# Tuning an antibody against a bacterial nucleotidyltransferase domain

The target is a bacterial polymerase beta nucleotidyltransferase domain-containing protein.

Target sequence: MPKNGATAFGLSDDTWLQIRQTLAQYPQIEQAILYGSRAKGNYKPGSDIDLTLKGAQLDMGLLGDIEQSLDDLLLPYEIDLSLYAQLNHAELTDHIDRVGQVIYQR

Starting antibody Fv: VH: EVQLVQSGAEVKKPGESLKISCKGSGYTFTKYILGWVRQMPGKGLEWMGDIDPFDSNTYYSEKFKVQVTISADKSISTAYLQWSSLKASDTAMYYCARWMRFDSGGDEYWGQGTLVTVSS VL: DIVMTQTPLSLSVTPGQPASISCRSSQSYSDFIAEKNLHWYLQKPGQSPQLLIYEGKKVVEGVPDRFSGSGSGTDFTLKISRVEAEDVGVYYCMQSFAMKATFGQGTKVEIK

Folding the sequences together gives this model.
């Protein structure tokens, strides 16, 4: 039973619950990691939700399905979703490894 | 071998400035967040603030954000903690720490500490 | 700012007996977020602090398996199943969040 009165990374407990429940529909997701401005604490109210996924069985087809499922929540935020294993941008992966926050774990 | 080596003990008077250092070795300096932690004599640990040496962004505890400045020089793998005007209440042990990275199994390292004594 | 409150502040334990240290956060988050941002440290006499448990219950490599962490919401517990002489020192909980951190006031563990 979530407690009211605090927001994690600028998002309500209810918003996080909806996101985590959606991710839980995909057993291939081992972890979801928040990064970017929200993870750093310097976000604006409308900032994106930057998430990257870990899981050995994830592929781009599943990523598209997961993106659609998250879009179907109709949250007032843009969710930027990627696969960690397929990031080929050293600066981005270093950023995630420094400041990333696990928000879902199977 | 990862090491954080801090500058030596300091004895200062109120009103003096001070800059202490923490030099990292055995790893790529810009890949880890560094933090500063104060421990007053006989007291507990207090987080003061962090710096990301990659982009020099700093994050301060509200208690310390107007009292100290945190900085880094990535060319020499060194982070700094500095005061413009010391107070007797700044007498403490100051630690630097290299915080763990995501999914790293808790690869956190601490410096040996720098004792700062401020007395008239 | 978040305040982390530890109880007890001091604990005297007969060797081989269990010990339990509680940590309470002044700010409530969902159970998952709270757990993932809660860590435990030990500072042995004359030494720098060392991380024992991270993300509520993950044990750092090399830390004995007699140490465990649990809890959710605002209430967290560190347990030592059988206290040994090497476990003497001050234990701190710490909650990290959005690049900020707060330590508890510490719990001194001594051998009786």
């Amino acid at each position: 039973m979530p407690k009211n009165g605090a927001t994690a990374f600028g998002l309500s407990d209810d918003t996080w619950l909806q996101i985590r429940q959606t991710l839980a529909q995909y057993p291939q997701i081992e972890q979801a990691i928040l990064y970017g401005s929200r993870a750093k604490g310097n976000y604006k109210p409308g900032s994106d939700i930057d998430l990257t996924l870990k899981g050995a069985q994830l592929d781009m087809g599943l990523l598209g399905d997961i993106e659609q499922s998250l879009d179907d929540l109709l949250l007032p935020y843009e969710i930027d979703l990627s696969l960690y294993a397929q990031l080929n941008h050293a600066e981005l992966t270093d950023h995630i490894d420094r400041v990333g926050q696990v928000i879902y774990q199977r | 071998e990862v090491q954080l080596v801090q500058s030596g003990a300091e004895v200062k008077k109120p009103g003096e400035s001070l800059k202490i250092s923490c030099k990292g070795s055995g790893y790529t300096f810009t890949k880890y967040i560094l933090g500063w932690v104060r421990q007053m004599p006989g007291k507990g640990l207090e987080w003061m603030g962090d710096i990301d040496p990659f982009d020099s962004n700093t994050y301060y505890s509200e208690k310390f954000k107007v009292q100290v400045t945190i900085s880094a020089d990535k060319s020499i793998s060194t982070a700094y903690l500095q005061w413009s005007s010391l107070k007797a209440s700044d007498t403490a042990m100051y630690y630097c720490a290299r915080w763990m990275r995501f999914d790293s199994g808790g690869d956190e390292y601490w410096g040996q500490g720098t004792l700062v004594t401020v007395s008239s | 700012d978040i305040v982390m409150t530890q109880t007890p502040l001091s604990l005297s334990v007969t060797p081989g007996q269990p010990a339990s240290i509680s940590c309470r956060s002044s700010q409530s988050y969902s159970d998952f977020i709270a757990e993932k941002n809660l860590h435990w440290y030990l500072q042995k006499p004359g030494q720098s602090p060392q991380l024992l448990i991270y993300e509520g219950k993950k044990v750092v490599e090399g830390v004995p398996d007699r140490f465990s962490g649990s809890g959710s919401g605002t209430d967290f517990t560190l347990k030592i199943s059988r206290v040994e002489a090497e476990d003497v020192g001050v234990y701190y909980c710490m909650q990290s969040f959005a690049m900020k951190a707060t330590f508890g006031q510490g719990t001194k563990v001594e051998i009786k």

The site spans a target loop carrying Ala8 and Phe9, a charged helical stretch with Glu91, Asp94, Asp97 and Arg98, and a strand from Gln101 to Gln105. Binder residues are marked VH or VL and numbered sequentially along each chain. All structures and outcomes here come from computed predictions, not from measurements.

## 1. VH I33Y

Q: Does VH I33Y strengthen the binder's hold on the target?

A: No, predicted binding gets weaker. VH Ile33, in CDR-H1, rests against target Arg98. A bulky tyrosine may crowd that spot, but the variant's placement is too uncertain to tell.

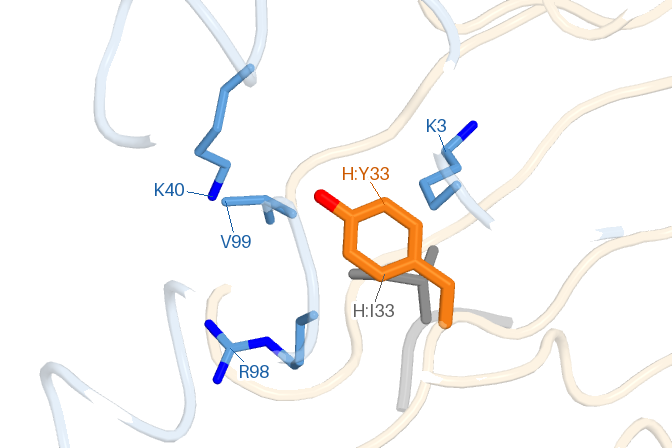
VH I33Y near target Arg98 and Val99, with the old side chain gray, the new one orange and target residues blue. Dashes in these pictures mark polar contacts in a single prediction; the text counts only contacts that most of the models share.

## 2. VH K31Y

Q: Is binding diminished in the VH K31Y variant?

A: Yes, it is predicted to be diminished. VH Lys31, in CDR-H1, forms a salt bridge with target Asp94, which neutral tyrosine cannot do. That is a plausible cost, though no reliable structure confirms it.

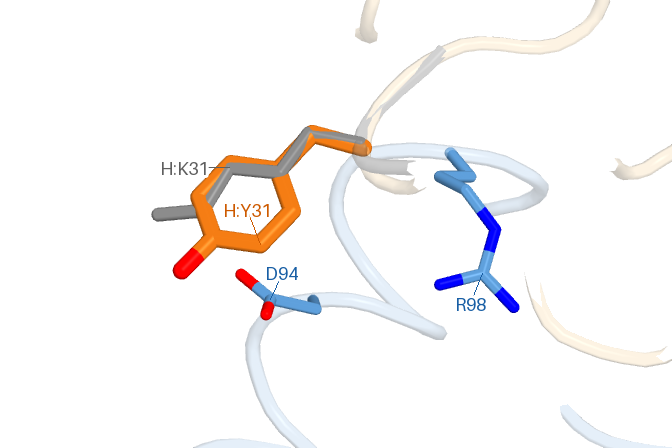
VH K31Y laid onto the earlier design's pose, beside target Asp94 and Arg98.

## 3. VL A98S

Q: Does VL A98S enhance binding?

A: No, it reduces predicted binding. VL Ala98, in CDR-L3, lies against target Phe9. A polar hydroxyl may suit that aromatic neighbor poorly, although the serine's contacts remain uncertain.

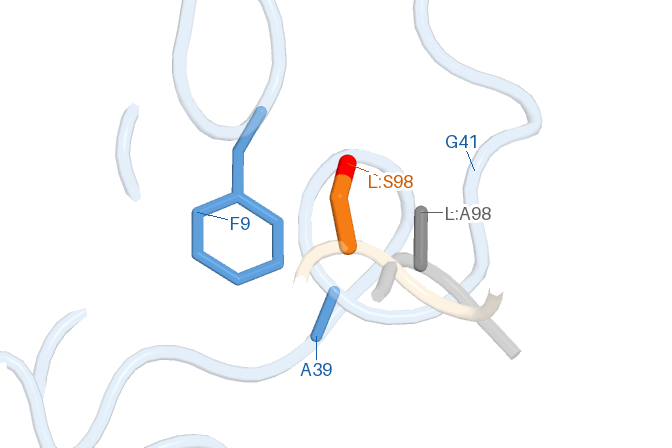
VL A98S with target Phe9, Ala39 and Gly41.

## 4. VH F54N

Q: Does VH F54N help or hurt?

A: It hurts predicted binding, and the starting sequence remains the working design. VH Phe54, in CDR-H2, leans on target Glu91 and Arg98. Asparagine offers those long side chains much less surface, a possible explanation for a variant that cannot be placed reliably.

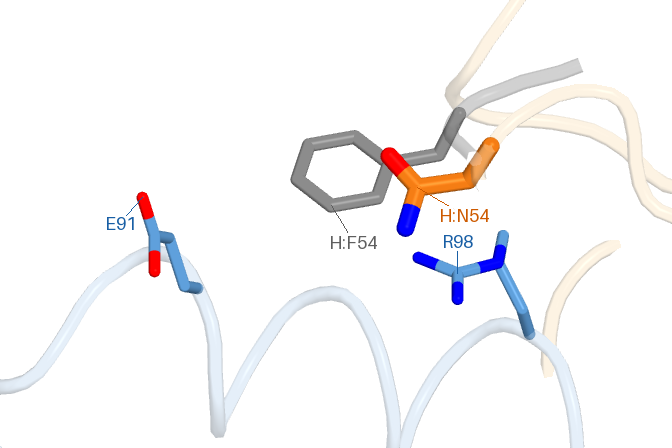
VH F54N with target Glu91 and Arg98.

## 5. VL K36H

Q: Is VL K36H expected to increase affinity?

A: Yes, an increase is expected, and the mutation joins the working design. VL Lys36, in CDR-L1, only grazes target Val102 and Gln105, whereas histidine settles against Val102. A compact ring probably fits this nonpolar spot on the strand better than a flexible, charged chain.

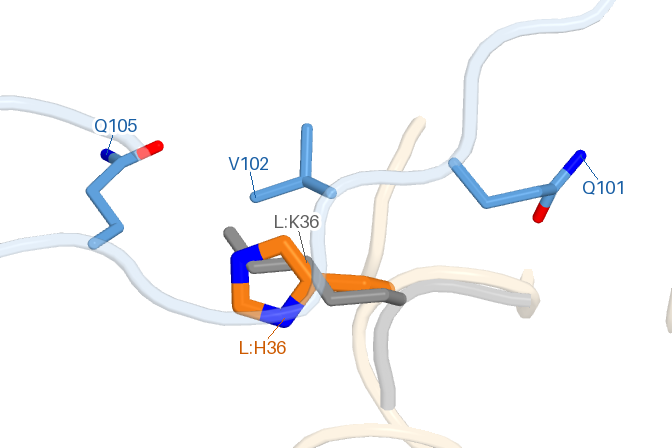
VL K36H with target Gln101, Val102 and Gln105.

## 6. VH F54N

Q: With VL His36 in place, does VH F54N strengthen the binder's hold?

A: No, predicted binding gets far weaker, so VH Phe54 stays. Again no trustworthy arrangement emerges. The light-chain histidine apparently cannot make up for removing the ring from target Glu91 and Arg98.

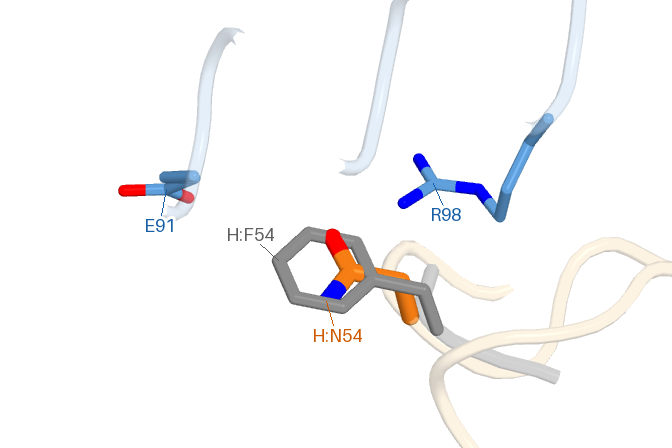
VH F54N beside target Glu91 and Arg98.

## 7. VH F102L

Q: Is binding diminished in the VH F102L variant?

A: No, predicted binding is enhanced, and leucine is carried forward. VH Phe102, in CDR-H3, touches target Gln31, Ile33, Lys54, Asp97 and Val102. Leucine sits against target Ile33, Asp97 and Gly100, keeping the backbone-to-backbone hydrogen bond with Asp97. The binder also shifts, so the smaller hydrophobic side chain may let it seat better.

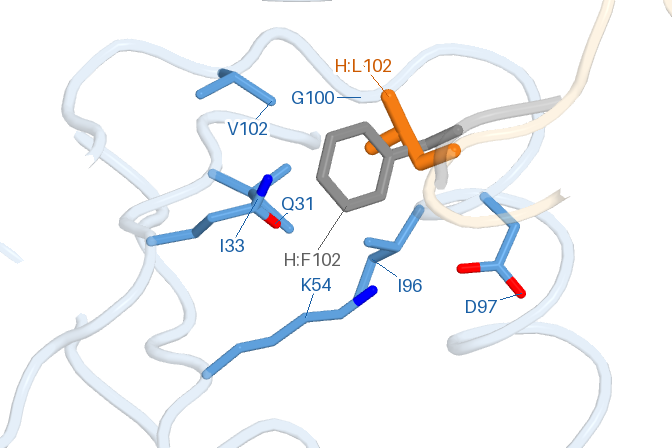
VH F102L among target Gln31, Ile33, Lys54, Asp97, Gly100 and Val102.

## 8. VL F97V

Q: Does VL F97V enhance binding?

A: No, predicted binding is essentially unaltered, and the mutation is not kept. VL Phe97, in CDR-L3, covers target Ala8 and Phe9, while valine reaches only Phe9. New contacts from VL Tyr29 to target Ala8 and from VL Ala98 to target Phe9 may compensate.

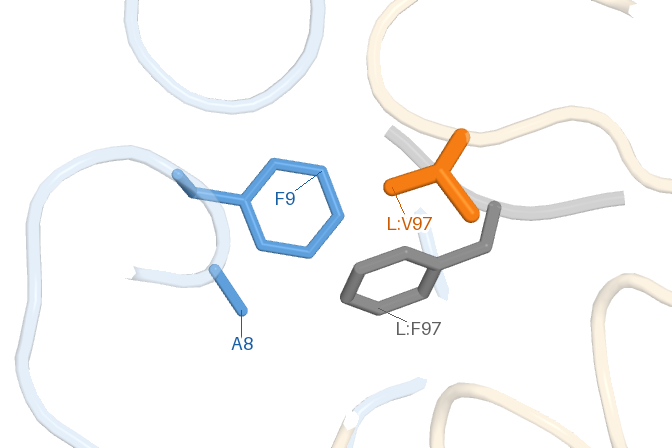
VL F97V with target Ala8 and Phe9.

## 9. VL F97M

Q: Does VL F97M help or hurt?

A: Neither, by prediction, so VL Phe97 stays. Methionine also keeps target Phe9 and gives up Ala8, while VL Tyr29 picks up target Ala6 and Ala8, and VL Ile33 meets Ala8 too. This position seems to accept several nonpolar shapes.

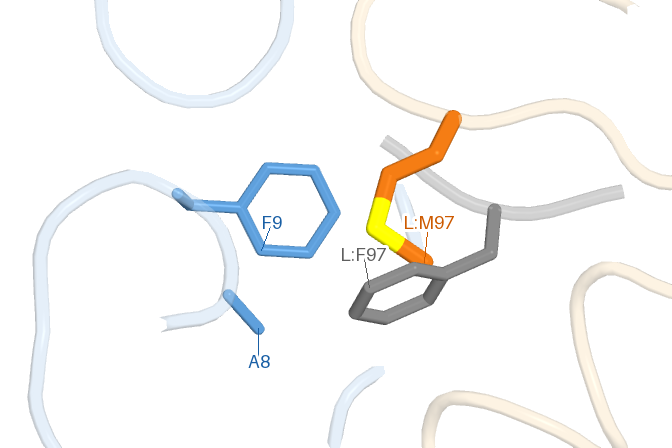
VL F97M with target Ala8 and Phe9.

## 10. VL F32I/V59R

Q: Is VL F32I/V59R expected to increase affinity?

A: Yes, an increase is expected, and both mutations enter the working design. In CDR-L1, VL Phe32 contacts target Arg20, Ile103, Tyr104 and Gln105; isoleucine retains Ile103 and Gln105. Meanwhile VL Tyr29 gains target Ala8, and VL Ile33 gains target Phe9 and Ile103, perhaps because the loop fits more closely. VL position 59, in CDR-L2, makes no lasting contact as valine or arginine, but neither mutation is tested alone, so credit cannot be assigned.

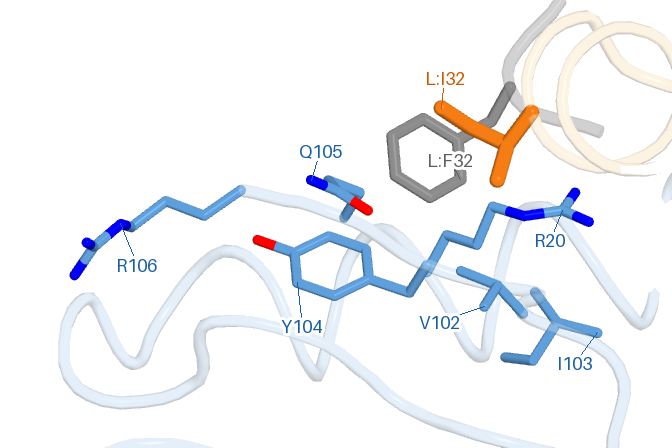
VL F32I with target Arg20, Ile103, Tyr104 and Gln105.

## 11. VH I33L

Q: Does VH I33L strengthen the binder's hold?

A: No, predicted binding stays roughly where it was, and isoleucine remains. Leucine trades target Arg98 for Val99, while VH Asp52 gains packing against Arg98. Given the tyrosine result, a medium aliphatic side chain seems to suit this position.

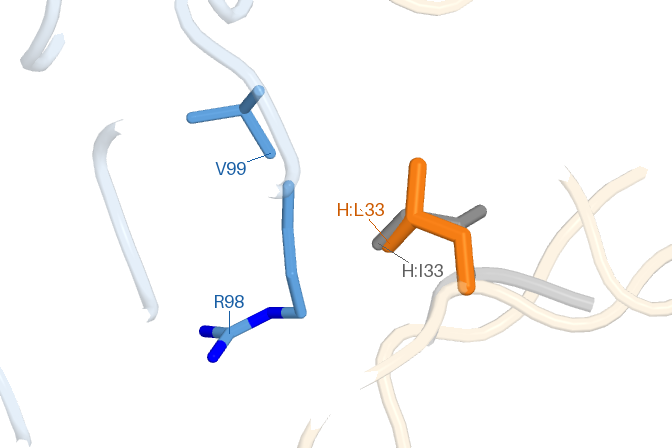
VH I33L with target Arg98 and Val99.

## 12. VH L102N

Q: Is binding diminished in the VH L102N variant?

A: Yes, modelled binding is diminished, so leucine stays. Asparagine keeps the contacts with target Asp97 and adds hydrogen bonds to the backbone of Ile96 and Gly100. However, packing against target Ile33 and Gly100 disappears, as does that of VH Lys31 against target Asp94. Burying a polar group means stripping away water, and the new bonds probably fail to repay both that and the lost nonpolar contact.

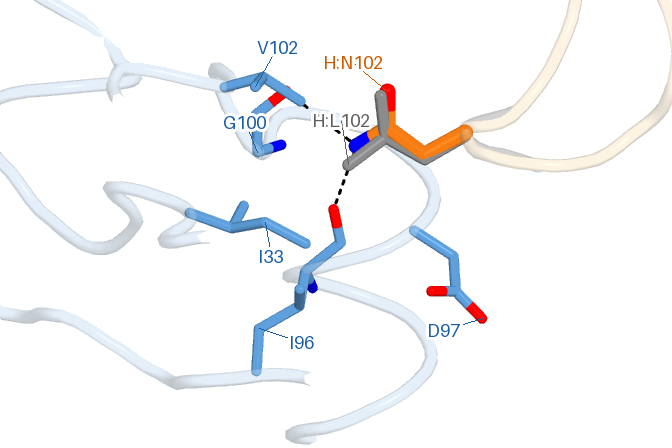
VH L102N with target Ile33, Ile96, Asp97 and Gly100.

## 13. VH L102V/D103G

Q: Does VH L102V/D103G enhance binding?

A: No, it reduces predicted binding, and neither mutation is kept. Valine holds target Asp97 and Gly100 but no longer reaches target Ile33, and glycine removes the salt bridge from VH Asp103 to target Lys54. Either loss could be responsible. New packing of VH Asp52 on target Arg98 and VL Ile32 on target Arg20 evidently does not compensate.

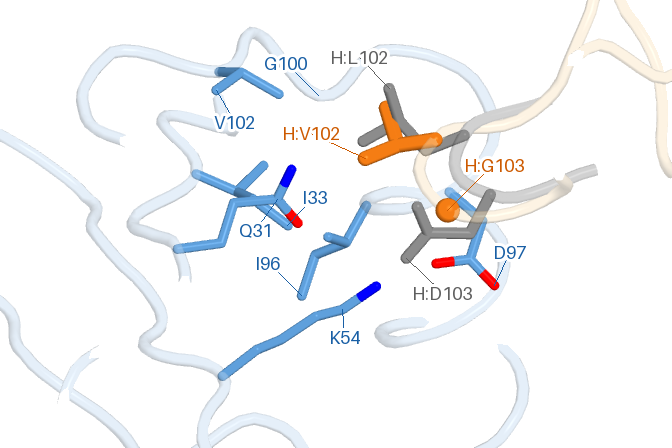
VH L102V/D103G with target Ile33, Lys54, Asp97 and Gly100.

## 14. VL I33E

Q: Does VL I33E help or hurt?

A: Neither, as computed, so isoleucine stays. VL Ile33, in CDR-L1, touches target Phe9 and Ile103. Glutamate leaves Phe9, forms a salt bridge with target Arg20, lies along Ile103, Tyr104 and Gln105, and hydrogen bonds to the Gln105 backbone. VL His36 gains packing against that glutamine, but VL Ser30 loses its hydrogen bond to target Arg20. Gains and losses appear to cancel.

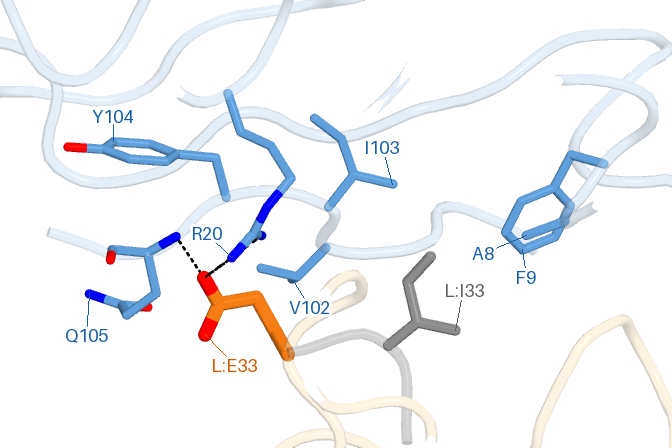
VL I33E with target Phe9, Arg20, Ile103, Tyr104 and Gln105.

## 15. VL Q27T

Q: Is VL Q27T expected to increase affinity?

A: No, little change is expected, and the working design stands. VL Gln27, in CDR-L1, just brushes target Ala6, and threonine makes no consistent contact, suggesting a peripheral position. VL Tyr29 also loses touch with target Ala8 at no evident cost.

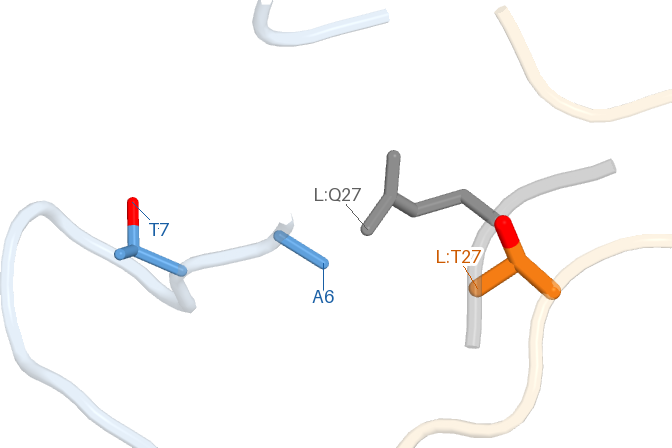
VL Q27T with target Ala6 and Thr7.

## 16. VL H36F

Q: Does VL H36F strengthen the binder's hold?

A: No, predicted binding stays about level, and histidine remains. VL His36 now touches target Val102 and hydrogen bonds to Gln105; phenylalanine gives up that bond and spreads from Val102 through Gln105. Other contacts rearrange: VL Ser30, for example, switches from target Arg20 to Asp13, and VL Ile32 leaves target Ile103. Either ring seems to serve.

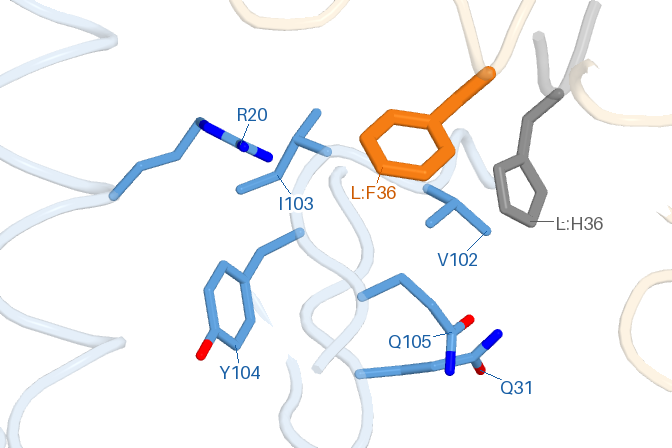
VL H36F with target Val102, Ile103, Tyr104 and Gln105.

## 17. VH K31Y/VL Y29L

Q: Is binding diminished in the VH K31Y/VL Y29L variant?

A: Yes, predicted binding is diminished, and both mutations are dropped. VH Tyr31 touches target Asp94 as lysine does, but lacks the complementary charge. VL Leu29 loses the tyrosine's contact with target Ala8, while VH Asp52 gains packing against target Arg98. VH K31Y alone is unfavorable in the starting design, but its share here is unknown.

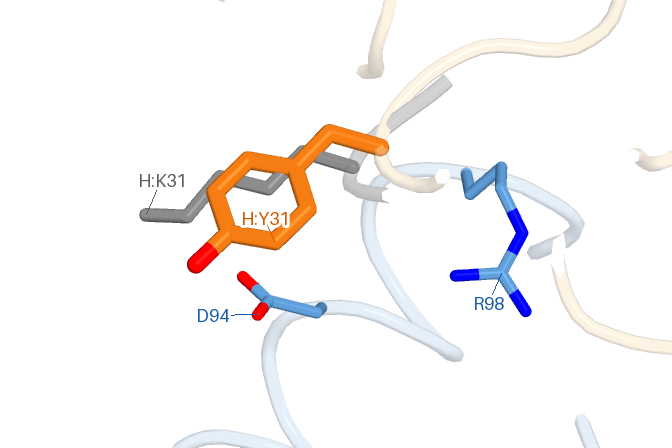
VH K31Y with target Asp94 and Arg98.

## What this target wants

The best design is variant 10, carrying VH F102L and VL F32I/K36H/V59R. It is predicted to bind far better than the start, with a confidently modelled interface.

Final sequence: VH: EVQLVQSGAEVKKPGESLKISCKGSGYTFTKYILGWVRQMPGKGLEWMGDIDPFDSNTYYSEKFKVQVTISADKSISTAYLQWSSLKASDTAMYYCARWMRLDSGGDEYWGQGTLVTVSS VL: DIVMTQTPLSLSVTPGQPASISCRSSQSYSDIIAEHNLHWYLQKPGQSPQLLIYEGKKRVEGVPDRFSGSGSGTDFTLKISRVEAEDVGVYYCMQSFAMKATFGQGTKVEIK

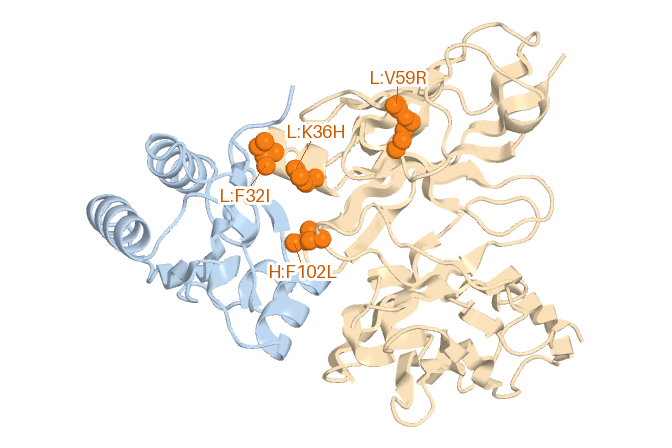
The whole final complex, with the target pale blue, the binder pale orange and side chains that differ from the start as orange spheres.

Along the target's charged helix, the predictions favor aromatic VH Phe54 over Glu91 and Arg98, isoleucine or leucine at VH 33, and VH Lys31 beside target Asp94. Salt bridges join VH Asp52 to target Arg98, VH Arg101 to target Asp94 and Asp97, and VH Asp103 to target Lys54, though none is tested alone. At VH 102, leucine reaching target Ile33 fares best.

Along the target's strand, they favor a ring at VL 36 and isoleucine at VL 32, the latter tested only with VL Arg59. Target Phe9 prefers nonpolar partners: alanine at VL 98, and any of phenylalanine, valine or methionine at VL 97.

The predictions argue against tyrosine at VH 31 or 33, asparagine at VH 54 or 102, serine at VL 98, and shortening VH 102 and 103 together.